User: The target is a GCN5-related N-acetyltransferase from Lachnoclostridium.

Target sequence: MNVRKAIIKDIDGIMKIIEEAKAFLKEQGIDQWQNGSPNNEIILNDIKKEQGYVFEENQEIIAYMALCYGEDESYHKVYDGEWQCPNSIYGTIHRTAISSSYRGKGIARRLFQAAEDLCVNQRMESIRIDTHPNNELMKHLIIREGYQPCGYILLQQDGTKRLVYEKKLI

Starting antibody Fv, numbered sequentially along each chain: VH: QVQLQESGPGLVKPSQTLSLTCSFSGFSLSNSRIAMGWIRQPSGKGLEWLAHIYAYDFALYNPSLKSRLTISKDTSKNQVSLKITSVTAADTAVYFCARLDGDSDGFDSWGQGTLVTVSS VL: DIQMTQSTSSLSASVGDRVTITCRASQSISNVLNWYQQKPGKAVKLLIYWASNLQSGVPSRFSGSGSGTDYTLTISSLQQEDFATYFCQQDFNGLYTFGQGTKLEIK

The predicted pose of the binder on its target:
């Protein structure tokens, strides 16, 4: 498996995986990503900001993430908890998706490892992620990767609740 | 290499607190993807997960037993401990210490188990 | 709660046989399923994780398969040392649940 920055020609392969992830969330009754987002425009913006990453196996795109360095305004106020490293310089994992053909094959582990390695190379002191409160599998995977639960936030875009997690890197 | 050893009282009276200790070697609980935990097996029955704890002091508990369970660790001694309050005959079981490994995503190392009997 | 059912509690077989042990989840668990081997007087051993990945040091005659709610452990050519009790376990929702176990006995 190879990890690289996404480029514009990857968009169709990325969007295929995004649509598979939307279907998987719908099957679980999770109301995340069911309003047409993420869409092409969002993924193109990730690519233009050099924040999008693709995971390749046998020259096929099998996973995607956005990795953002720096402060996220939605993360300013945390409820029912606190950040482990409130003053840290941090990276944030967004928009994770794994090909339906590669679920249950340990790709999530490799995705988290790549994100953490990239953050360390960029001198980030911690790494953060949020997930929908009803996404039981993602909550479990985040905990298994060694992230500490930190409470919840309300997203700037629409005020929806997300559980937040942080892992110290340095 | 990896070794886990349970230590327990053998016999406990009803209503008392059961205390178990697991000593481990061959790895460090400083890795954030490793947890140490407890699983029990009543005689002739299946396995029941009780609790586990990560290096960063985050613990997860079986919800049906959570009100009676406390898991803790002592990293300097390479030990993890479990307390079960208000025991009854239903708590009679072999108690296993196990390592939850981040690389294999399972309980990849187990102790031999220690029998605890709750009897007056 | 996600319940794990191993409908066969014991199974008799001979050395050299191909053996299949089944496990069913009460809901889809997306391959978040492990298999364990238990022998009296010995530490429990992890065999398979994520439904089909062979744990290091486990013989290649063991394999796992399945998806959704239905999972199987297969021993392609049974050996003397394989007579044991086998448990499946799920942790899809962060809660760890074991099947009741299937005891594999000498015929």

Expert: All structures and binding effects here are computational predictions, not measurements.

User: How does a mutant with tyrosines in place of heavy-chain Phe58, light-chain Val32 and light-chain Phe92 rank against the start?

Expert: Above it in predicted binding, so it becomes the template for further replacements. In CDR-L1, Val32 only grazes target Leu137, whereas the larger tyrosine lies against Gly104, Leu137 and Leu141, a nonpolar patch suited to a ring. In CDR-L3, Tyr92 keeps the contact with target Leu137 and adds a hydrogen bond to Gln28. In CDR-H2, either ring at position 58 rests on target Ile143 and Pro149. This mutant alone cannot apportion the credit.

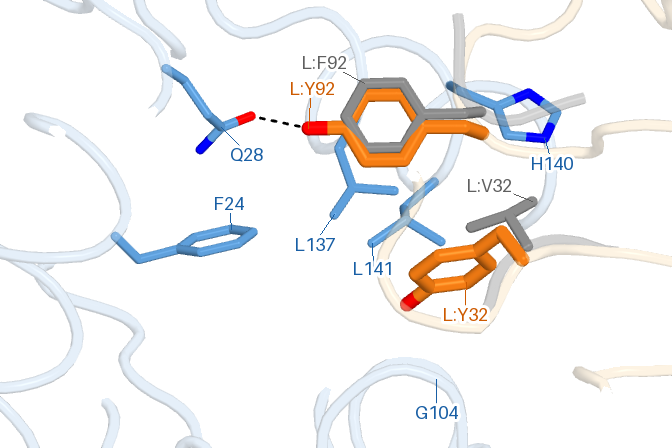
Tyrosines replace light-chain Val32 and Phe92 near target Gln28, Leu137 and Leu141, with old side chains gray, new ones orange and target residues blue. In every panel, a dashed line is a polar contact in that particular model; some don't hold up in repeat predictions, and the text doesn't count them.

User: Are heavy-chain glycine in place of Tyr54 and threonine in place of Asp103 expected to strengthen binding?

Expert: No, they are predicted to weaken it greatly. In the template, Tyr54 of CDR-H2 leans on target Ile143 and Arg144, while Asp103 of CDR-H3 skims Arg109. The mutant has no reliable bound structure, so blaming the lost ring is only an inference.

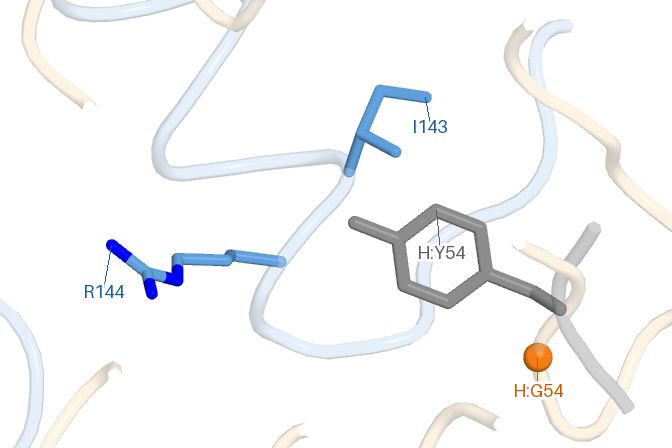
Glycine replaces heavy-chain Tyr54 beside target Ile143 and Arg144.

User: Would light-chain aspartate in place of Tyr32 and phenylalanine in place of Tyr96 give me a better predicted binder?

Expert: No, a far worse one is predicted. Asp32 forms a salt bridge with target Arg144 but gives up the ring's packing, and Phe96 in CDR-L3 hardly reaches target His140, where tyrosine sits snugly. The new charge pair apparently cannot repay those losses.

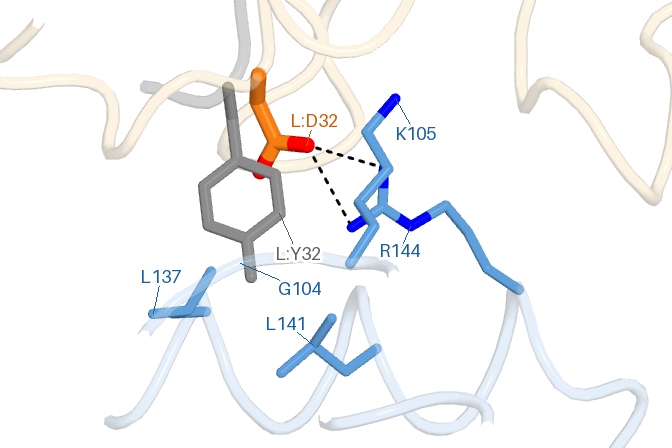
Aspartate replaces light-chain Tyr32 near target Gly104, Leu137, Leu141 and Arg144.

User: Does computed affinity improve with asparagine in place of heavy-chain Tyr58, plus light-chain phenylalanine in place of Tyr32 and serine in place of Asp91?

Expert: No, predicted affinity is much poorer. Asn58 trades packing against target Ile143 and Pro149 for a hydrogen bond to the Tyr147 backbone. Phe32 holds the target's leucines but loses Gly104. Ser91 in CDR-L3 keeps its backbone bond to target His140, but lacks aspartate's side-chain bond there and its salt bridge with Arg144. Any of these could contribute.

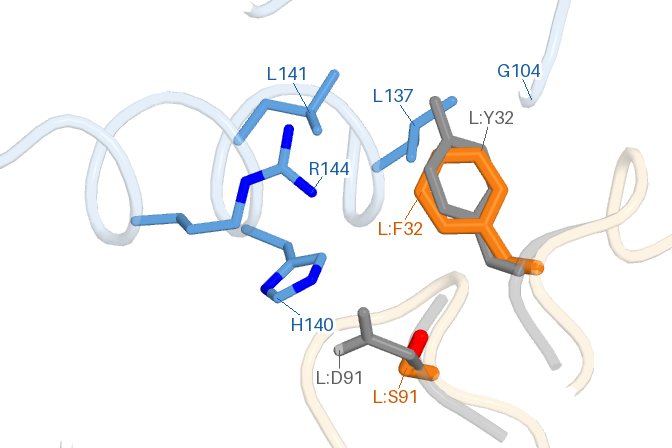
Phenylalanine and serine replace light-chain Tyr32 and Asp91 near target Leu137, His140 and Arg144.

User: Where does a mutant rank with phenylalanine in place of heavy-chain Tyr56, plus light-chain leucine in place of Tyr92 and phenylalanine in place of Tyr96?

Expert: Below the template in predicted binding. Phe56 in CDR-H2 still covers target Gly146 through Gln148 but, lacking a hydroxyl, loses the hydrogen bonds to the Ile143 and Tyr147 backbones. Leu92 drops the bond to target Gln28 and most contact with Leu137, while Phe96 again loosens from target His140.

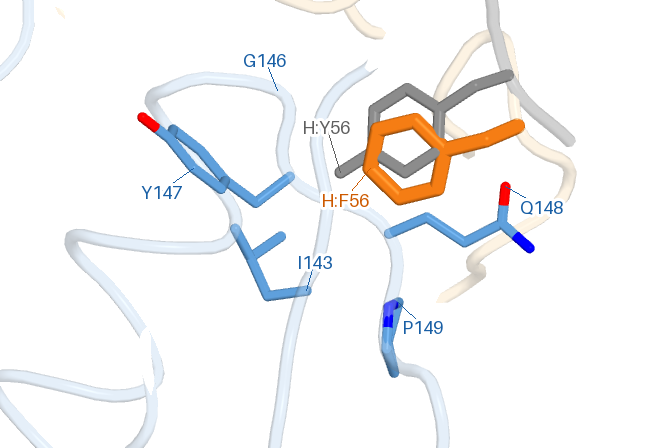
Phenylalanine replaces heavy-chain Tyr56 beside target Ile143 and Gly146 through Pro149.

User: Are phenylalanine in place of heavy-chain Tyr58 and valine in place of light-chain Tyr32 predicted to strengthen binding?

Expert: No, modelled binding is far weaker, with no dependable placement on the target. Both replacements restore starting residues, so light-chain Tyr92 seems insufficient by itself. Since either ring at heavy-chain 58 can meet target Ile143 and Pro149, the likelier cause is removing light-chain Tyr32 from the target's leucines.

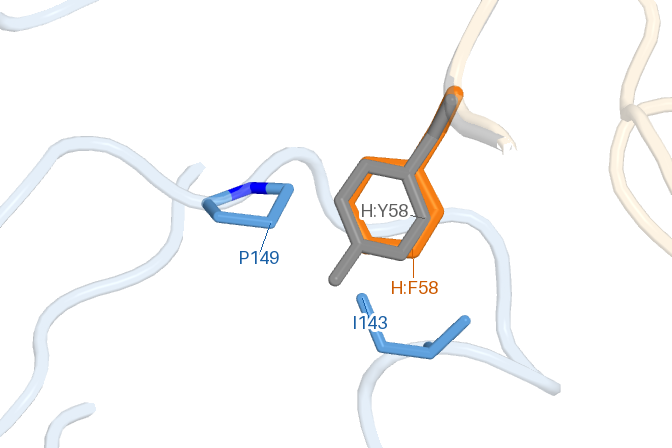
Phenylalanine replaces heavy-chain Tyr58 near target Ile143 and Pro149, overlaid on the template's pose.

User: Would ordering aspartates in place of heavy-chain Tyr54 and Leu100 be expected to get me a better binder?

Expert: No, the prediction is a much worse binder. Tyr54 and CDR-H3 Leu100 both press against target Arg144, whereas Asp54 merely brushes Ile143 and Asp100 merely brushes Arg144. Heavy-chain Tyr56 also loses its bond to target Ile143. Neither aspartate forms a salt bridge, suggesting that bulk serves better here than opposite charge.

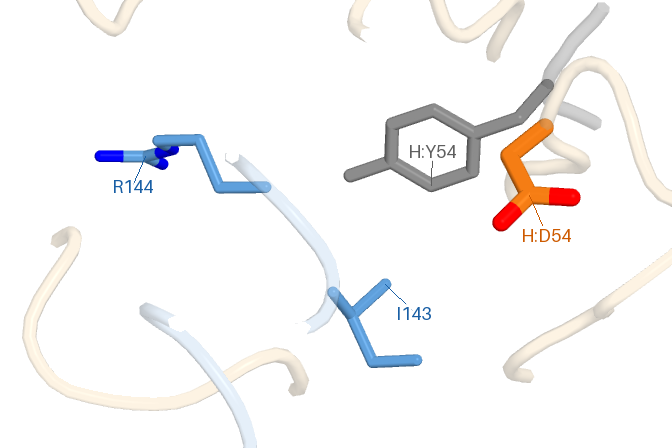
Aspartate replaces heavy-chain Tyr54 beside target Ile143 and Arg144.

User: Is predicted affinity better with light-chain valine in place of Tyr32, serine in place of Asn93 and leucine in place of Gly94?

Expert: No, computed affinity is far poorer, and the complex is too uncertain to assign contacts. Valine again removes the ring from the target's leucine patch. In the template's CDR-L3, Asn93 grazes target Glu136 and His140, and the Gly94 backbone bonds to His140. Leucine might distort that loop, but its effect is not isolated.

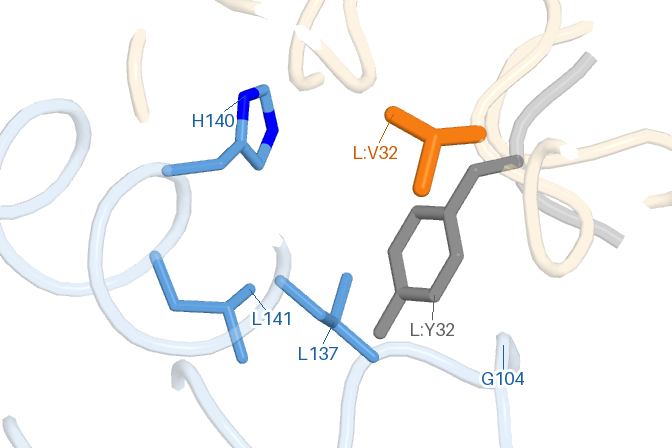
Valine replaces light-chain Tyr32 near target Gly104, Leu137 and Leu141.

User: How do heavy-chain alanine in place of Met36 and phenylalanine in place of Tyr56 rank?

Expert: About level in predicted binding, so the template stays. Neither residue at position 36 in CDR-H1 makes lasting target contact. Phe56 loses the hydroxyl's bonds but still lies along target Gly146 through Gln148. The hydroxyl thus looks dispensable, which points to the light-chain replacements as the trouble in the earlier Phe56 mutant.

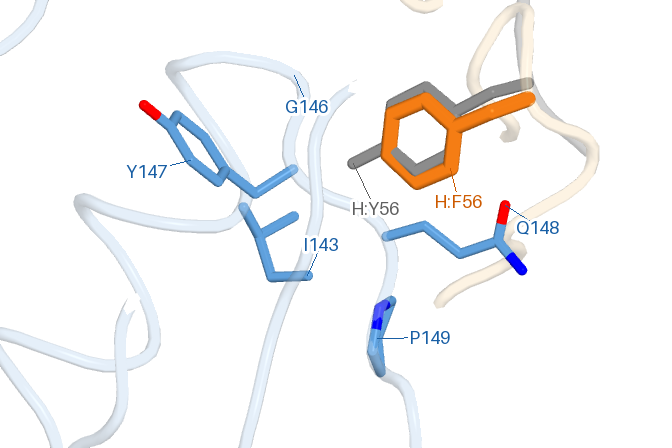
Phenylalanine replaces heavy-chain Tyr56 near target Gly146, Tyr147 and Gln148.

User: Is binding predicted to strengthen with heavy-chain aspartate in place of Arg33 and histidine in place of Tyr56, plus tryptophan in place of light-chain Asp91?

Expert: No, much weaker binding is predicted, and no trustworthy complex emerges. Arg33 in CDR-H1 contacts target Glu145 and the like-charged Arg109, so aspartate might swap one repulsion for another. His56 offers a smaller ring, and Trp91 puts bulk where a carboxylate engages target His140 and Arg144. These possible causes cannot be separated.

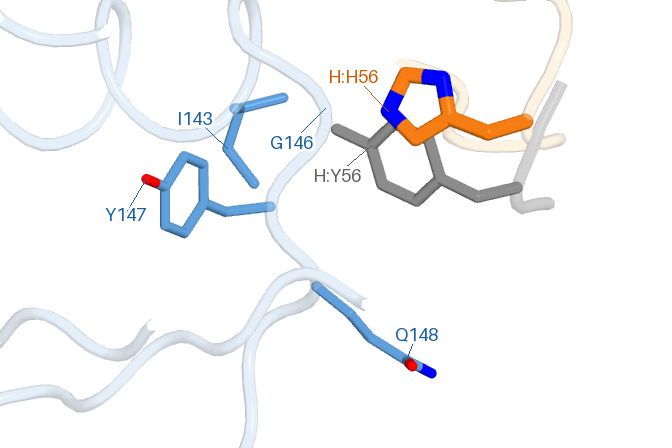
Histidine replaces heavy-chain Tyr56 near target Ile143 and Gly146 through Gln148.

User: Would lysine in place of heavy-chain Ser32 and threonine in place of light-chain Asn93 be expected to make a better binder?

Expert: Yes, a better one is predicted, and it becomes the template. The contacts do not readily explain why. Lys32 in CDR-H1, like serine, only skims the target around Gly146 and Lys167, and Thr93 remains marginal at target Glu136 and His140. Elsewhere, the heavy-chain Asp103 backbone gains a bond to target Arg109, but that also appears in poorer mutants.

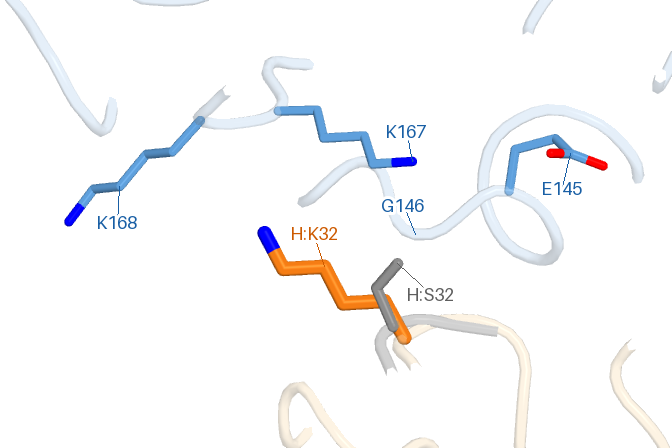
Lysine replaces heavy-chain Ser32 near target Gly146, Lys167 and Lys168.

User: Do light-chain isoleucine in place of Ser30 and glutamate in place of Tyr96 improve modelled affinity?

Expert: No, expected affinity is poorer. Ile30 in CDR-L1 settles against target Phe24 and Arg103, which serine scarcely reaches. However, Glu96 abandons target His140, and light-chain Trp50 loses target Gly104. Losing the ring against histidine plausibly outweighs the added packing.

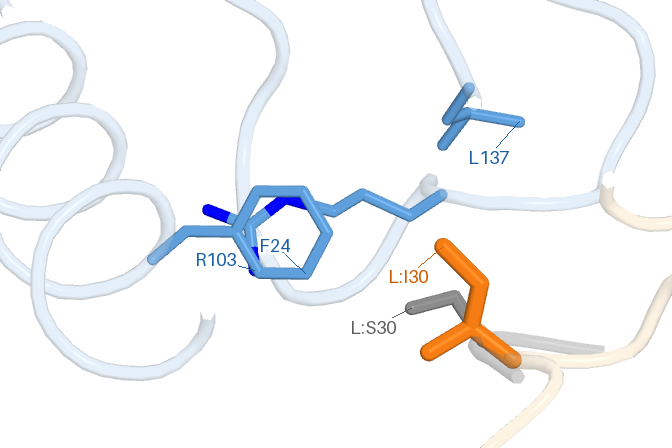
Isoleucine replaces light-chain Ser30 near target Phe24 and Arg103.

User: Where do heavy-chain aspartate in place of Leu60 and serine in place of Asp101 rank?

Expert: Above the template in predicted binding, and both are carried forward. In CDR-H3, Asp101 has no stable target contact, whereas Ser101 bonds through its backbone to target Arg144, perhaps because the loop settles differently. In CDR-H2, Asp60 gives up leucine's faint contact with target Ile143. Heavy-chain Asp105 also loses its salt bridge with target Arg109. The new bond may help, but neither replacement is tested alone.

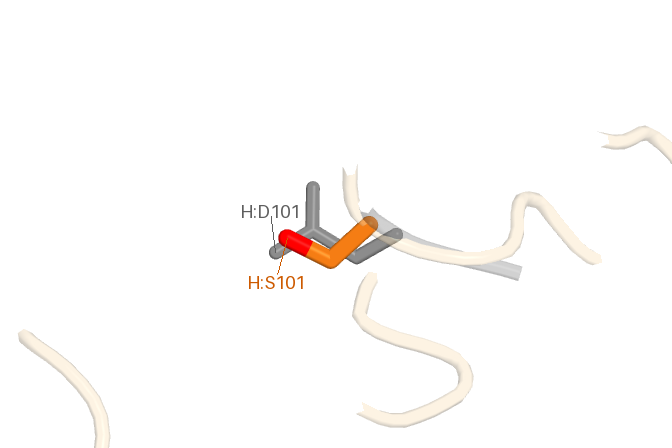
Serine replaces heavy-chain Asp101, with no target residue close enough to show.

User: Is binding expected to strengthen with heavy-chain leucine in place of Tyr54 and histidine in place of Tyr56, plus histidine in place of light-chain Trp50?

Expert: No, it is predicted to weaken. Leu54 keeps target Ile143 but loses Arg144. His56 still bonds to the target's Tyr147 backbone, but no longer to Ile143 or Gln148. In CDR-L2, Trp50 spans the target's Gly104 to Gly106 loop, while histidine just grazes Gly104. The smaller side chains probably cover too little surface.

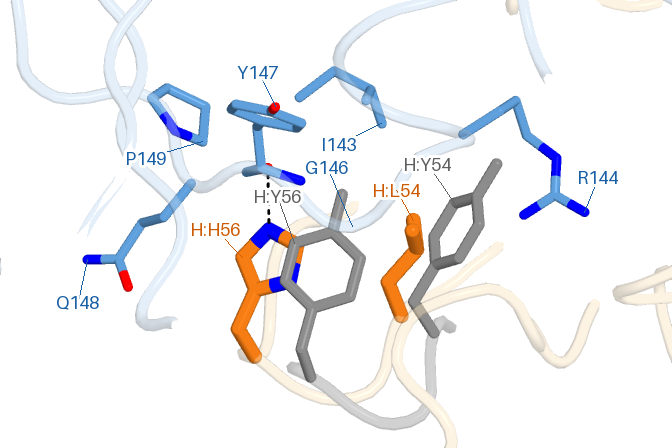
Leucine and histidine replace heavy-chain Tyr54 and Tyr56 near target Ile143, Arg144 and Tyr147.

User: Would I get a better predicted binder with lysine in place of heavy-chain Ser101 and valine in place of light-chain Asn31?

Expert: No, a worse one is expected. Lys101 loses the backbone bond to target Arg144 and brings positive charge near it. Val31 in CDR-L1 touches target Arg103, but lacks asparagine's hydrogen bond to that backbone and its contact with Gly104. Light-chain Tyr32 and Trp50 also lose some packing, which new contacts from light-chain Ser30 and Asn53 apparently do not offset.

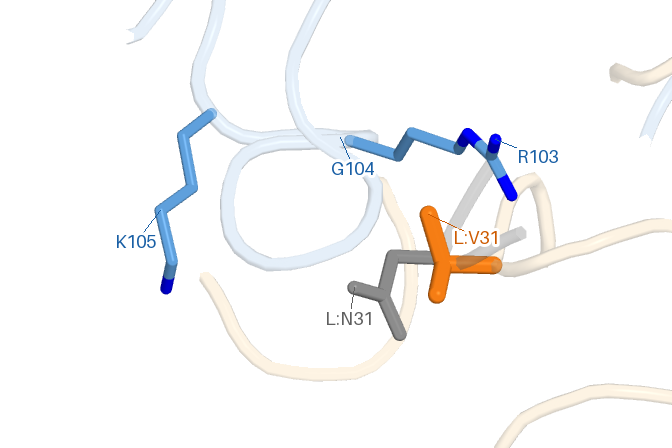
Valine replaces light-chain Asn31 beside target Arg103, Gly104 and Lys105.

User: Which design is best overall?

Expert: The current template, with heavy-chain Lys32, Tyr58, Asp60 and Ser101 and light-chain Tyr32, Tyr92 and Thr93. It is predicted to bind far better than the start, through a confidently modelled interface.

Its sequence: VH: QVQLQESGPGLVKPSQTLSLTCSFSGFSLSNKRIAMGWIRQPSGKGLEWLAHIYAYDYADYNPSLKSRLTISKDTSKNQVSLKITSVTAADTAVYFCARLSGDSDGFDSWGQGTLVTVSS VL: DIQMTQSTSSLSASVGDRVTITCRASQSISNYLNWYQQKPGKAVKLLIYWASNLQSGVPSRFSGSGSGTDYTLTISSLQQEDFATYFCQQDYTGLYTFGQGTKLEIK

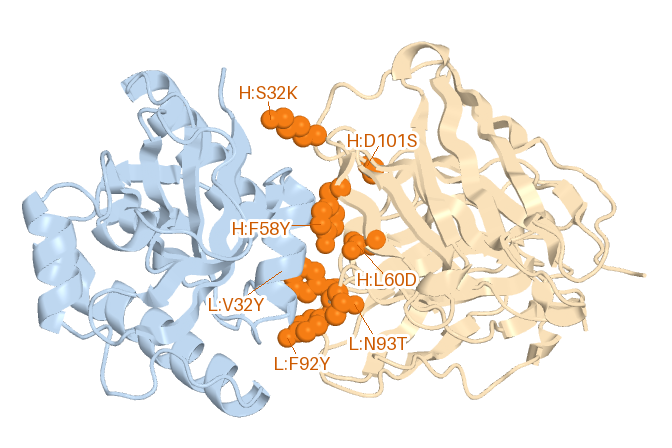
The whole final complex shows the target pale blue, the binder pale orange and the side chains that differ from the start as orange spheres.

User: What does this target want from a binder?

Expert: The predictions favor aromatic packing around the target helix carrying Leu137 through Arg144. On the light chain, that means Tyr32 against target Leu137 and Leu141, Tyr92 reaching target Gln28, Tyr96 on target His140, and Trp50 across the neighboring Gly104 loop. On the heavy chain, it means rings at 54 and 58 around target Ile143, and tyrosine or phenylalanine at 56 along target Gly146 through Gln148.

They also favor well-placed polar partners: light-chain Asp91 and the Gly94 backbone for target His140, heavy-chain Asp105 and the Ser101 backbone for target Arg144, and light-chain Asn31 for the target's Arg103 backbone.

They disfavor shrinking the interface rings or trading them for acidic side chains, even where a salt bridge results. Because the replacements come in groups, each single-position preference remains an inference.